# A nanobody against a Lachnoclostridium metal-dependent transcriptional regulator

The surface this nanobody covers is mostly helical, with hydrophobic side chains set among polar and charged ones. It belongs to a metal-dependent transcriptional regulator from Lachnoclostridium, possibly one domain of the full protein.

Target: MEDYLEAIYCLQLQTGQVHSIDVAEYLKVSKPSVSGAMKALREKKLVVKEEDGVLHLTEEGKKLAEAVYEKHVFFQRMFTKLGVDEQVAGRDACLVEHAVSDEVFEKLKEKYSHVLENEDQ

Starting nanobody: QVQLQESGGGLVQAGGSLRLSCAASGRSISTAIMGWYRQAPGKERELVATIPPHGYPAYADSVRGRFTIARDNAKNTVYLQMNSLNPEDTAVYYCNAKVLSLETGEILDYWGQGTQVTVSS

Backbone model:
């Protein structure tokens, strides 16, 4: 479910209007899978579907999406800085971003964000 | 700071192909959301293709099946392969990078200068 929230967030940054077909293409999943996920996310009040089919994150949905995206960027940069191969860094960042609790992540950010922010000017 | 330089534009006959390149400098684009946009005279800039740091590319309906976006993080470069071009593809094509600041949480936008693509009948 977090992957769907993150996809909507990232697509909104690019286009501003997001439909189910965009999400399906972005995640490379079927349209029925997106439809089922959107129903679940609407029931949790994380996503709203407008009458023209445009998807919007609710305030709570956006907060969750931003948190997941931030974790991804943090861990991918960390692994890359450690010298990990780019494909492995991206893949493992995608796995870790869902596993790390907010408490642990906040501590990691506090300690290391500045090191990861200004890499290679 | 990310600096983006597009190349590969030009004049091509309908049905032809072009490959655009966007070379990035100043920092790695491995955690950036990369995109290609275009703007025809008198029209608003529109998304053509986007590729996230993790996940699959997405495309505008008008180019799906004809255009392919790819990233090469080792060369810090993003490409747009354009096949089966038609006169409606005539536009200035812009490279875009969206970079998350881990210190502020803000999305920073970087744009290239653009490259002209002209498709003649």
């Amino acid at each position: 479910m977090e992957d769907y929230l993150e996809a909507i967030y990232c697509l909104q940054l690019q286009t501003g209007q997001v439909h189910s077909i965009d999400v399906a293409e972005y995640l490379k999943v079927s349209k029925p899978s997106v439809s089922g996920a959107m129903k679940a996310l609407r029931e949790k009040k994380l996503v709203v579907k407008e009458e023209d089919g445009v998807l919007h994150l609710t305030e709570e949905g956006k907060k969750l999406a931003e948190a997941v995206y931030e974790k991804h960027v943090f861990f991918q940069r960390m692994f890359t800085k450690l010298g990990v191969d780019e494909q492995v860094a991206g893949r493992d960042a995608c796995l870790v971003e869902h596993a790390v609790s907010d408490e642990v992540f906040e501590k990691l950010k506090e300690k290391y964000s500045h090191v990861l922010e200004n890499e290679d000017q | 700071q990310v600096q983006l330089q597009e190349s590969g534009g030009g004049l091509v006959q309908a049905g032809g192909s072009l490959r655009l390149s966007c070379a990035a400098s100043g920092r790695s684009i491995s955690t950036a959301i990369m995109g290609w946009y275009r703007q025809a005279p008198g029209k608003e800039r529109e998304l053509v293709a986007t590729i996230p740091p993790h996940g699959y590319p997405a495309y505008a309906d008008s180019v799906r099946g004809r255009f392919t976006i790819a990233r090469d993080n080792a060369k810090n470069t993003v490409y747009l392969q354009m096949n089966s071009l038609n006169p409606e593809d005539t536009a200035v094509y812009y490279c875009n990078a969206k970079v998350l600041s881990l210190e502020t949480g803000e999305i920073l936008d970087y744009w290239g200068q653009g490259t002209q693509v002209t498709v003649s009948s």

Numbering runs sequentially along each chain and follows no antibody scheme. At the start, the binder's CDR1 loop meets target Q76 and R77, CDR2 lies against target Q14, Y26 and H72, and CDR3 covers target V73, F74 and E117. All structures and binding effects here are computational judgments of a predicted interface, and none is measured.

## 1. G26Y + K98V

The predicted binding outcome for G26Y + K98V, compared with the start, is a large loss. Binder G26 originally grazes target D120 and Q121, while K98 rests against target L13. The variant cannot be placed reliably on the target, so contacts cannot explain the loss.

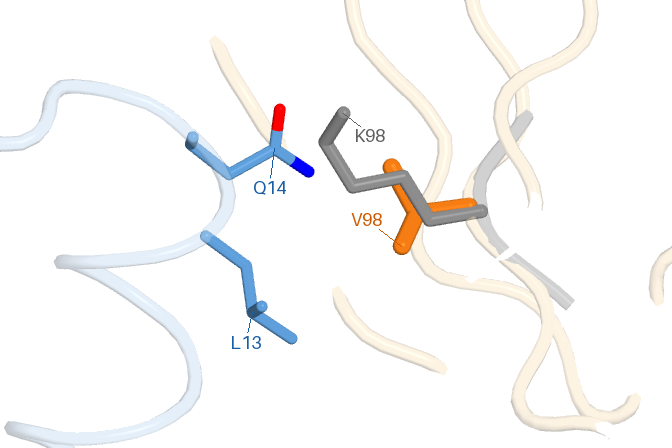
K98V laid onto the earlier pose near target L13 and Q14, with the old side chain gray, the new one orange and target residues blue. Throughout, dashed lines are the polar contacts of just the one model drawn; the text counts only contacts that most of the models share.

## 2. S30G + K98Y

The thing to know about S30G + K98Y is that it weakens the modelled interaction. Binder position 30 keeps its backbone hydrogen bond to target Q76. The tyrosine lies against target L13 and Q14 and bonds to the former's backbone, but binder L47 leaves target T15. Added local contacts need not improve the whole interface.

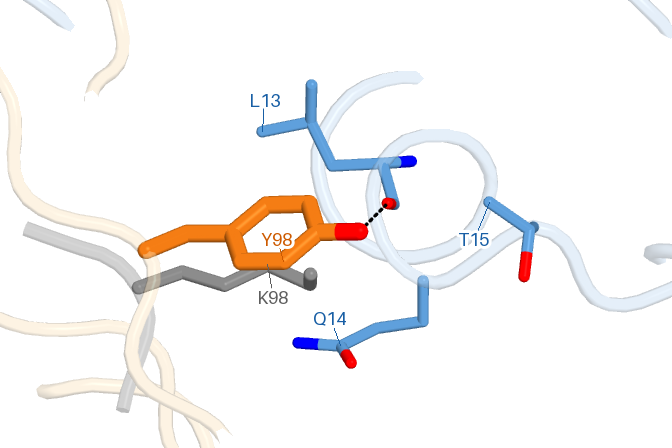
K98Y beside target L13, Q14 and T15.

## 3. A58V + E103R

Binding after A58V + E103R is predicted to improve. Alanine hardly reaches target L11, whereas valine nestles against target L11 and Y26. The arginine gives up packing on target H114 and E117 but removes a negative charge beside that glutamate. Better hydrophobic contact, relief of repulsion or both may be responsible. Both swaps are carried forward.

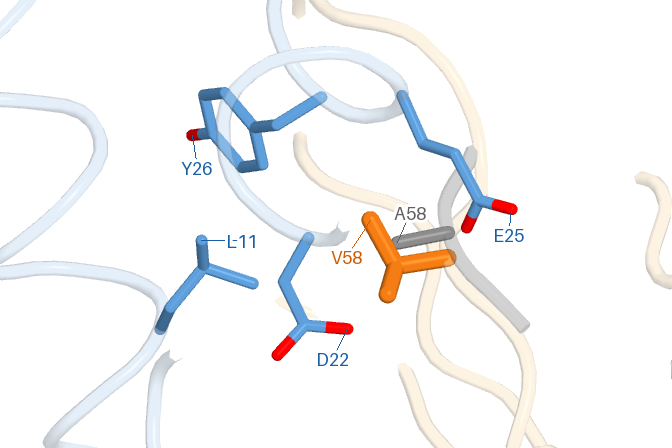
A58V among target L11, D22, E25 and Y26.

## 4. S101G + L102S

S101G + L102S renders the nanobody a weaker binder in the prediction. Binder S101 loses its hydrogen bond to target E117, and position 102 loses its seat among target V73, F74, R77 and L116. Neither replacement holds a steady contact, plausibly because serine is too small and polar to cover that largely hydrophobic patch and glycine has no side chain.

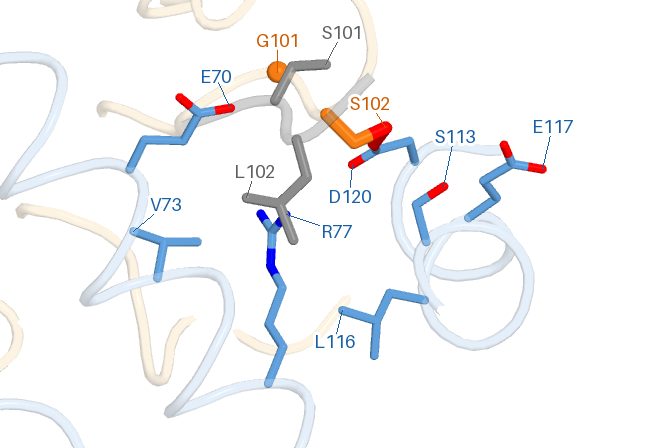
S101G and L102S near target V73, R77, L116 and E117.

## 5. I33V + R103F

The computed change in binding for I33V + R103F is a decrease. Shortening binder I33 trades target C10 and Y69 for target L13. The phenylalanine gains packing on target H114 and E117, but binder Y56 loses its packing and backbone hydrogen bond with target Y26. These losses may outweigh the gain.

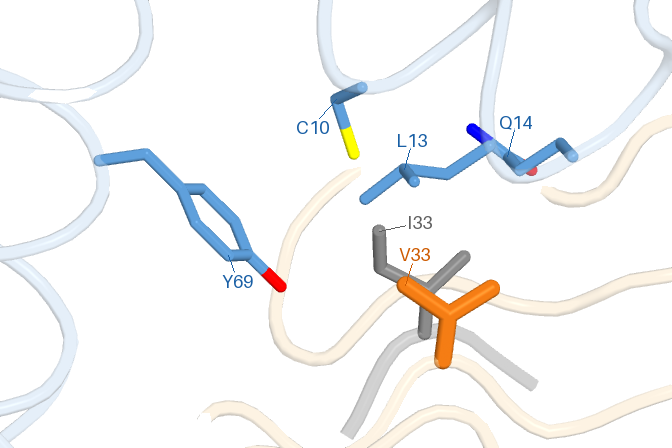
I33V among target C10, L13, Q14 and Y69.

## 6. R27W + G55S

Carrying R27W + G55S, the binder is expected to attach about as firmly as the best design so far. Tryptophan removes a positive charge near target R77 and touches target N118. The serine bonds to the backbone of target Y26, while binder Y56 loses its own bond there, so the changes may cancel. Neither swap is kept.

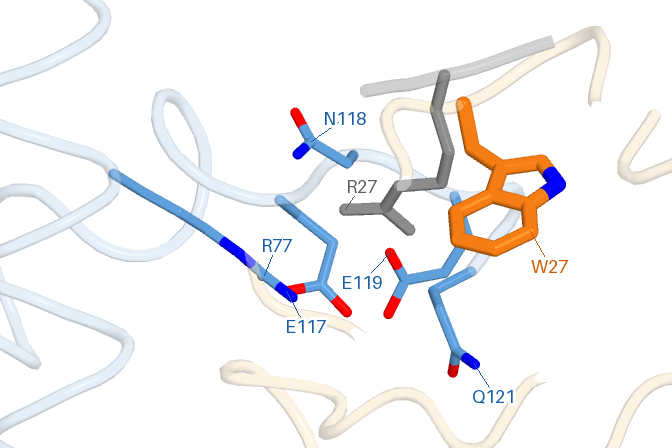
R27W near target R77, E117 and N118.

## 7. I33T + Y59K

Against the best design so far, I33T + Y59K comes out as a large predicted loss. Threonine keeps target Q14 but loses target C10 and Y69. Binder Y59 only brushes target E25, and lysine finds no lasting partner. Both variants that shrink binder I33 also loosen Y56 from target Y26, hinting that isoleucine's bulk helps, though neither swap is tested alone.

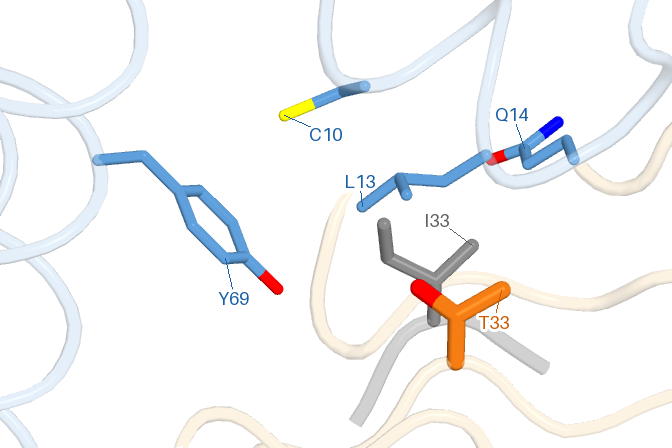
I33T among target C10, L13, Q14 and Y69.

## 8. H54F + R103V

H54F + R103V strengthens the predicted interaction. Binder H54 hydrogen-bonds to target H72; phenylalanine forfeits that bond but spreads across target Y69, H72, V73 and Q76. Valine rests on target H114 and E117, where arginine makes little contact. Added nonpolar packing plausibly explains the gain, even though binder V58 leaves target L11 and Y26. Both swaps are kept.

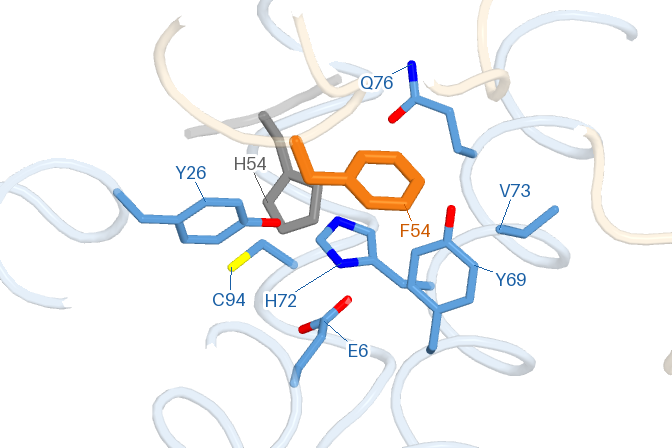
H54F near target Y69, H72, V73, Q76 and C94.

## 9. P52N + P53L

After P52N + P53L, computed binding is improved. Binder P52 simply rests against target Q14 and Y26, whereas the asparagine amide can donate and accept hydrogen bonds and engages both. The leucine settles on target Y69, which proline scarcely reaches, as binder F54 shifts from that tyrosine to target C94. Either swap could contribute, and both are carried forward.

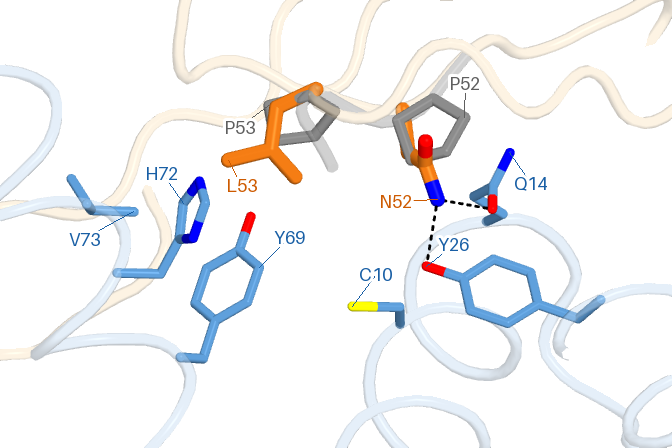
P52N and P53L near target Q14, Y26 and Y69.

## 10. N52V + L53Y

N52V + L53Y makes the binder far less potent in predicted binding. Valine still touches target Q14 and Y26, but its side chain cannot hydrogen-bond to them. The tyrosine loses leucine's contact with target Y69 and only skims target H72 and Q76, perhaps because its ring fits poorly.

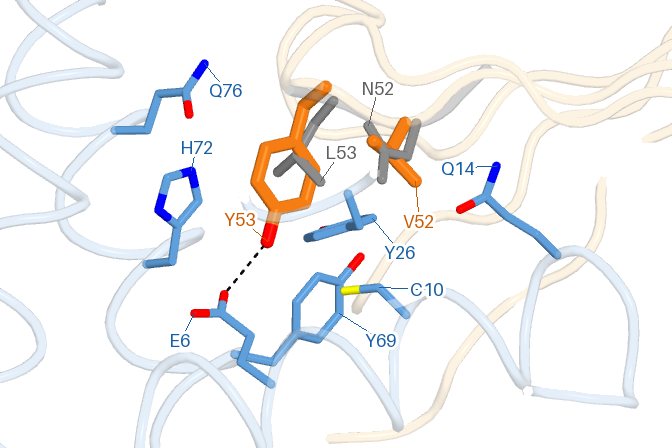
N52V and L53Y near target Q14, Y26, Y69, H72 and Q76.

## 11. N52D + S101G

The modelled change in binding for N52D + S101G is essentially none. Aspartate, close to asparagine in shape, retains the hydrogen bond to target Y26 but not the one to target Q14. Glycine drops the bond to target E117. The lost bonds appear dispensable in this combination, and neither swap is kept.

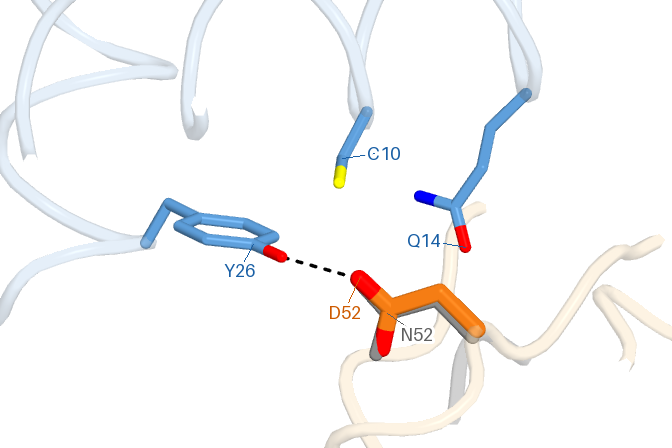
N52D beside target C10, Q14 and Y26.

## 12. L100I + L102S

With L100I + L102S, the binder is expected to hold less firmly. Isoleucine, which branches nearer the backbone, loses target Y69 and a backbone hydrogen bond to target R77. Serine retains only target L116 from leucine's patch. Thinner hydrophobic coverage by CDR3 is a likely cause.

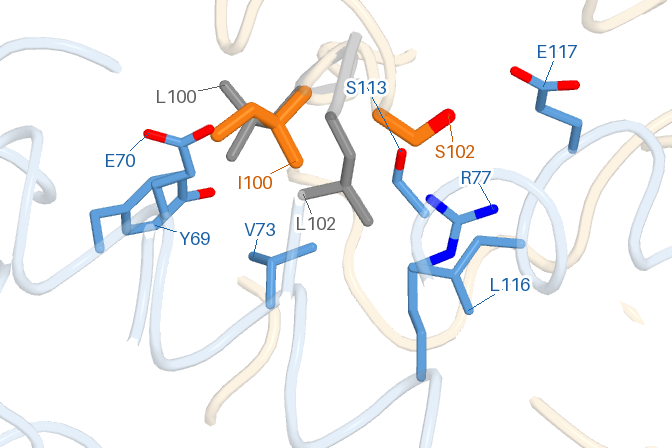
L100I and L102S near target Y69, V73, R77 and L116.

## 13. N52I + L102Q

The computed outcome for N52I + L102Q, relative to the best design so far, is a large loss. Isoleucine touches target C10 and Y26 but makes neither of asparagine's hydrogen bonds. Glutamine keeps only target F74 among leucine's partners. A greasy group now occupies a hydrogen-bonding site and a polar group a greasy one, and either mismatch could hurt.

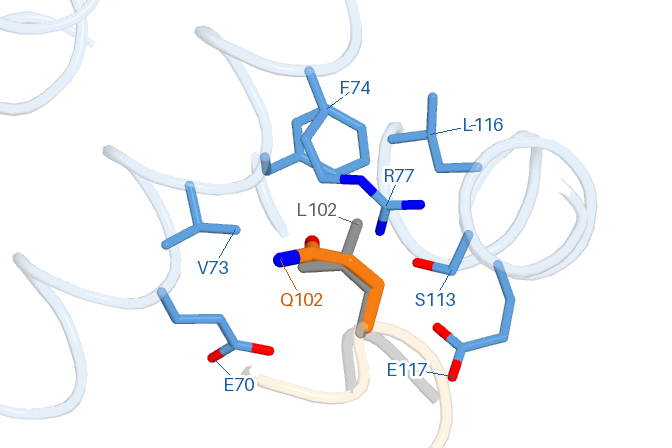
L102Q near target V73, F74, R77 and L116.

## 14. L53P + G55N

The point about L53P + G55N is that it leaves the predicted interaction much as it is. Restoring proline nearly removes the contact with target Y69, and binder position 55 has no stable partner before or after. This suggests, without isolating it, that N52 matters more than L53 in variant 9. Neither swap is adopted.

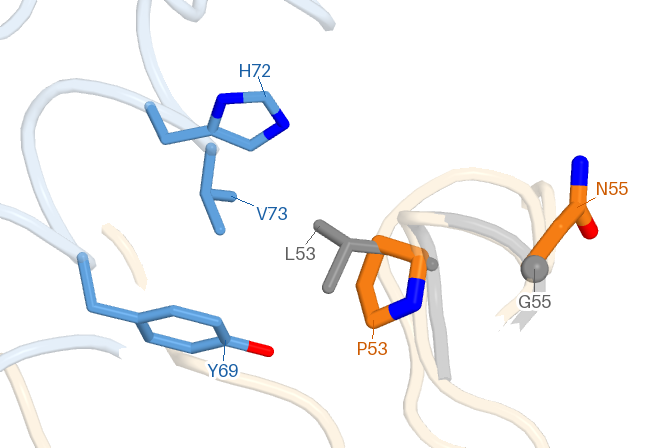
L53P and G55N with target Y69, H72 and V73.

## 15. L53N + Y56R

Binding after L53N + Y56R is predicted to be reduced. The asparagine replaces packing on target Y69 with a hydrogen bond. The arginine bonds to the backbone of target Y26, but it loses tyrosine's contact with target L11 and brings positive charge close to target K28. Repulsion and lost packing may outweigh the new bonds.

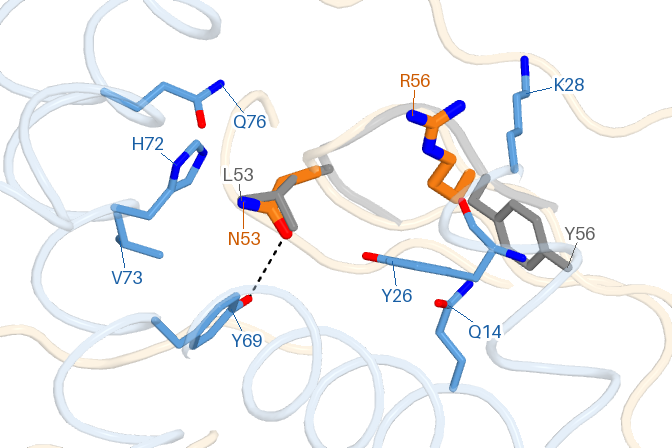
L53N and Y56R near target Q14, Y26, K28 and Y69.

## 16. T31K + S101M

T31K + S101M renders predicted binding much weaker. Binder T31 fits against target V73 and Q76 and hydrogen-bonds to target R77, whereas lysine puts a like charge beside that arginine. Methionine touches target E117 without serine's bond. Since variant 11 tolerates losing that bond, the lysine is the likelier culprit.

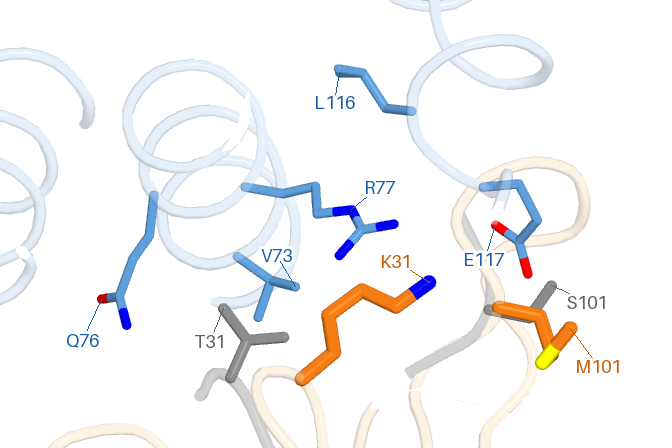
T31K and S101M near target V73, Q76, R77 and E117.

## 17. N52Q + S101D

For N52Q + S101D, the computed change in binding is a large decrease. The longer glutamine keeps a hydrogen bond to target Q14 but exchanges target Y26 for the backbone of target C10. Aspartate turns a bond with target E117 into a meeting of negative charges. Both altered reach and repulsion are plausible causes.

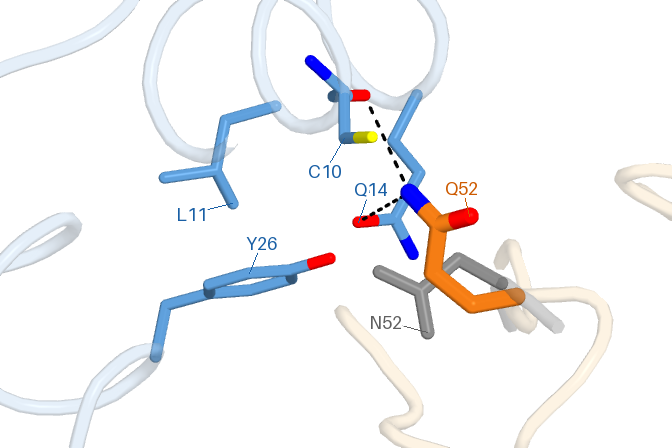
N52Q among target C10, L11, Q14 and Y26.

## 18. L102S + V103R

Carrying L102S + V103R, the binder is predicted to attach with about equal firmness. Serine leaves the hydrophobic patch and hydrogen-bonds to target D120, while arginine gives up target H114 and E117. Binder Q1 also forms backbone bonds with target D120 and Q121. This new grip on the target's tail may compensate, unlike in the earlier L102S variants. Neither swap is kept.

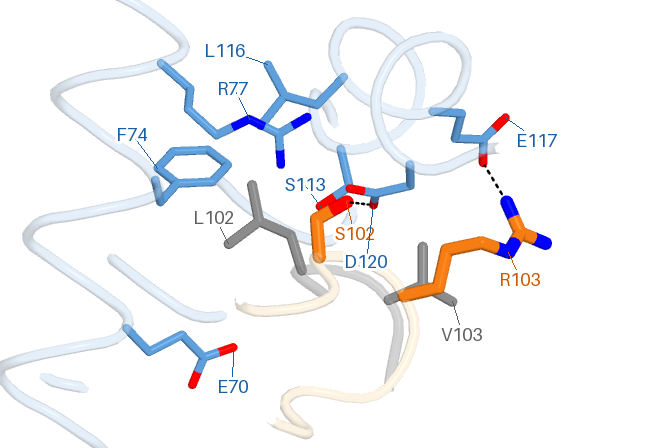
L102S and V103R near target F74, L116, E117 and D120.

## What this target wants from a binder

The best design overall is variant 9, predicted to bind far better than the start, with a confidently modelled interface. Its net changes are P52N + P53L + H54F + A58V + E103V.

Final nanobody: QVQLQESGGGLVQAGGSLRLSCAASGRSISTAIMGWYRQAPGKERELVATINLFGYPVYADSVRGRFTIARDNAKNTVYLQMNSLNPEDTAVYYCNAKVLSLVTGEILDYWGQGTQVTVSS

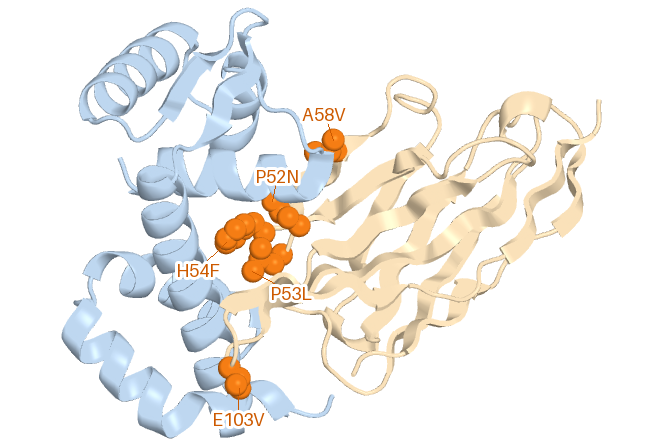
The final complex, with the target pale blue, the binder pale orange and side chains that differ from the start as orange spheres.

In CDR2, the predictions favor a short polar residue at binder position 52: asparagine bonds to target Q14 and Y26, and aspartate appears tolerated. Around it they favor hydrophobic packing, with F54 against target H72 and C94, Y56 against target L11 and Y26, and V58 against target Q14 and T15. Position 53 accepts leucine or proline.

In CDR1, they favor keeping T31 beside target R77 and a full-sized isoleucine at 33. In CDR3, they favor leucines at 100 and 102 over the patch around target V73, a small neutral residue at 101, and valine at 103. Losing L102 is tolerated only in the variant that gains bonds to the target's tail.

The predictions disfavor positive binder charges facing target R77 from position 31 or target K28 from position 56, negative charges beside target E117, and branched hydrophobic or longer side chains at 52. Because every variant pairs two swaps, these preferences for individual positions remain inferences.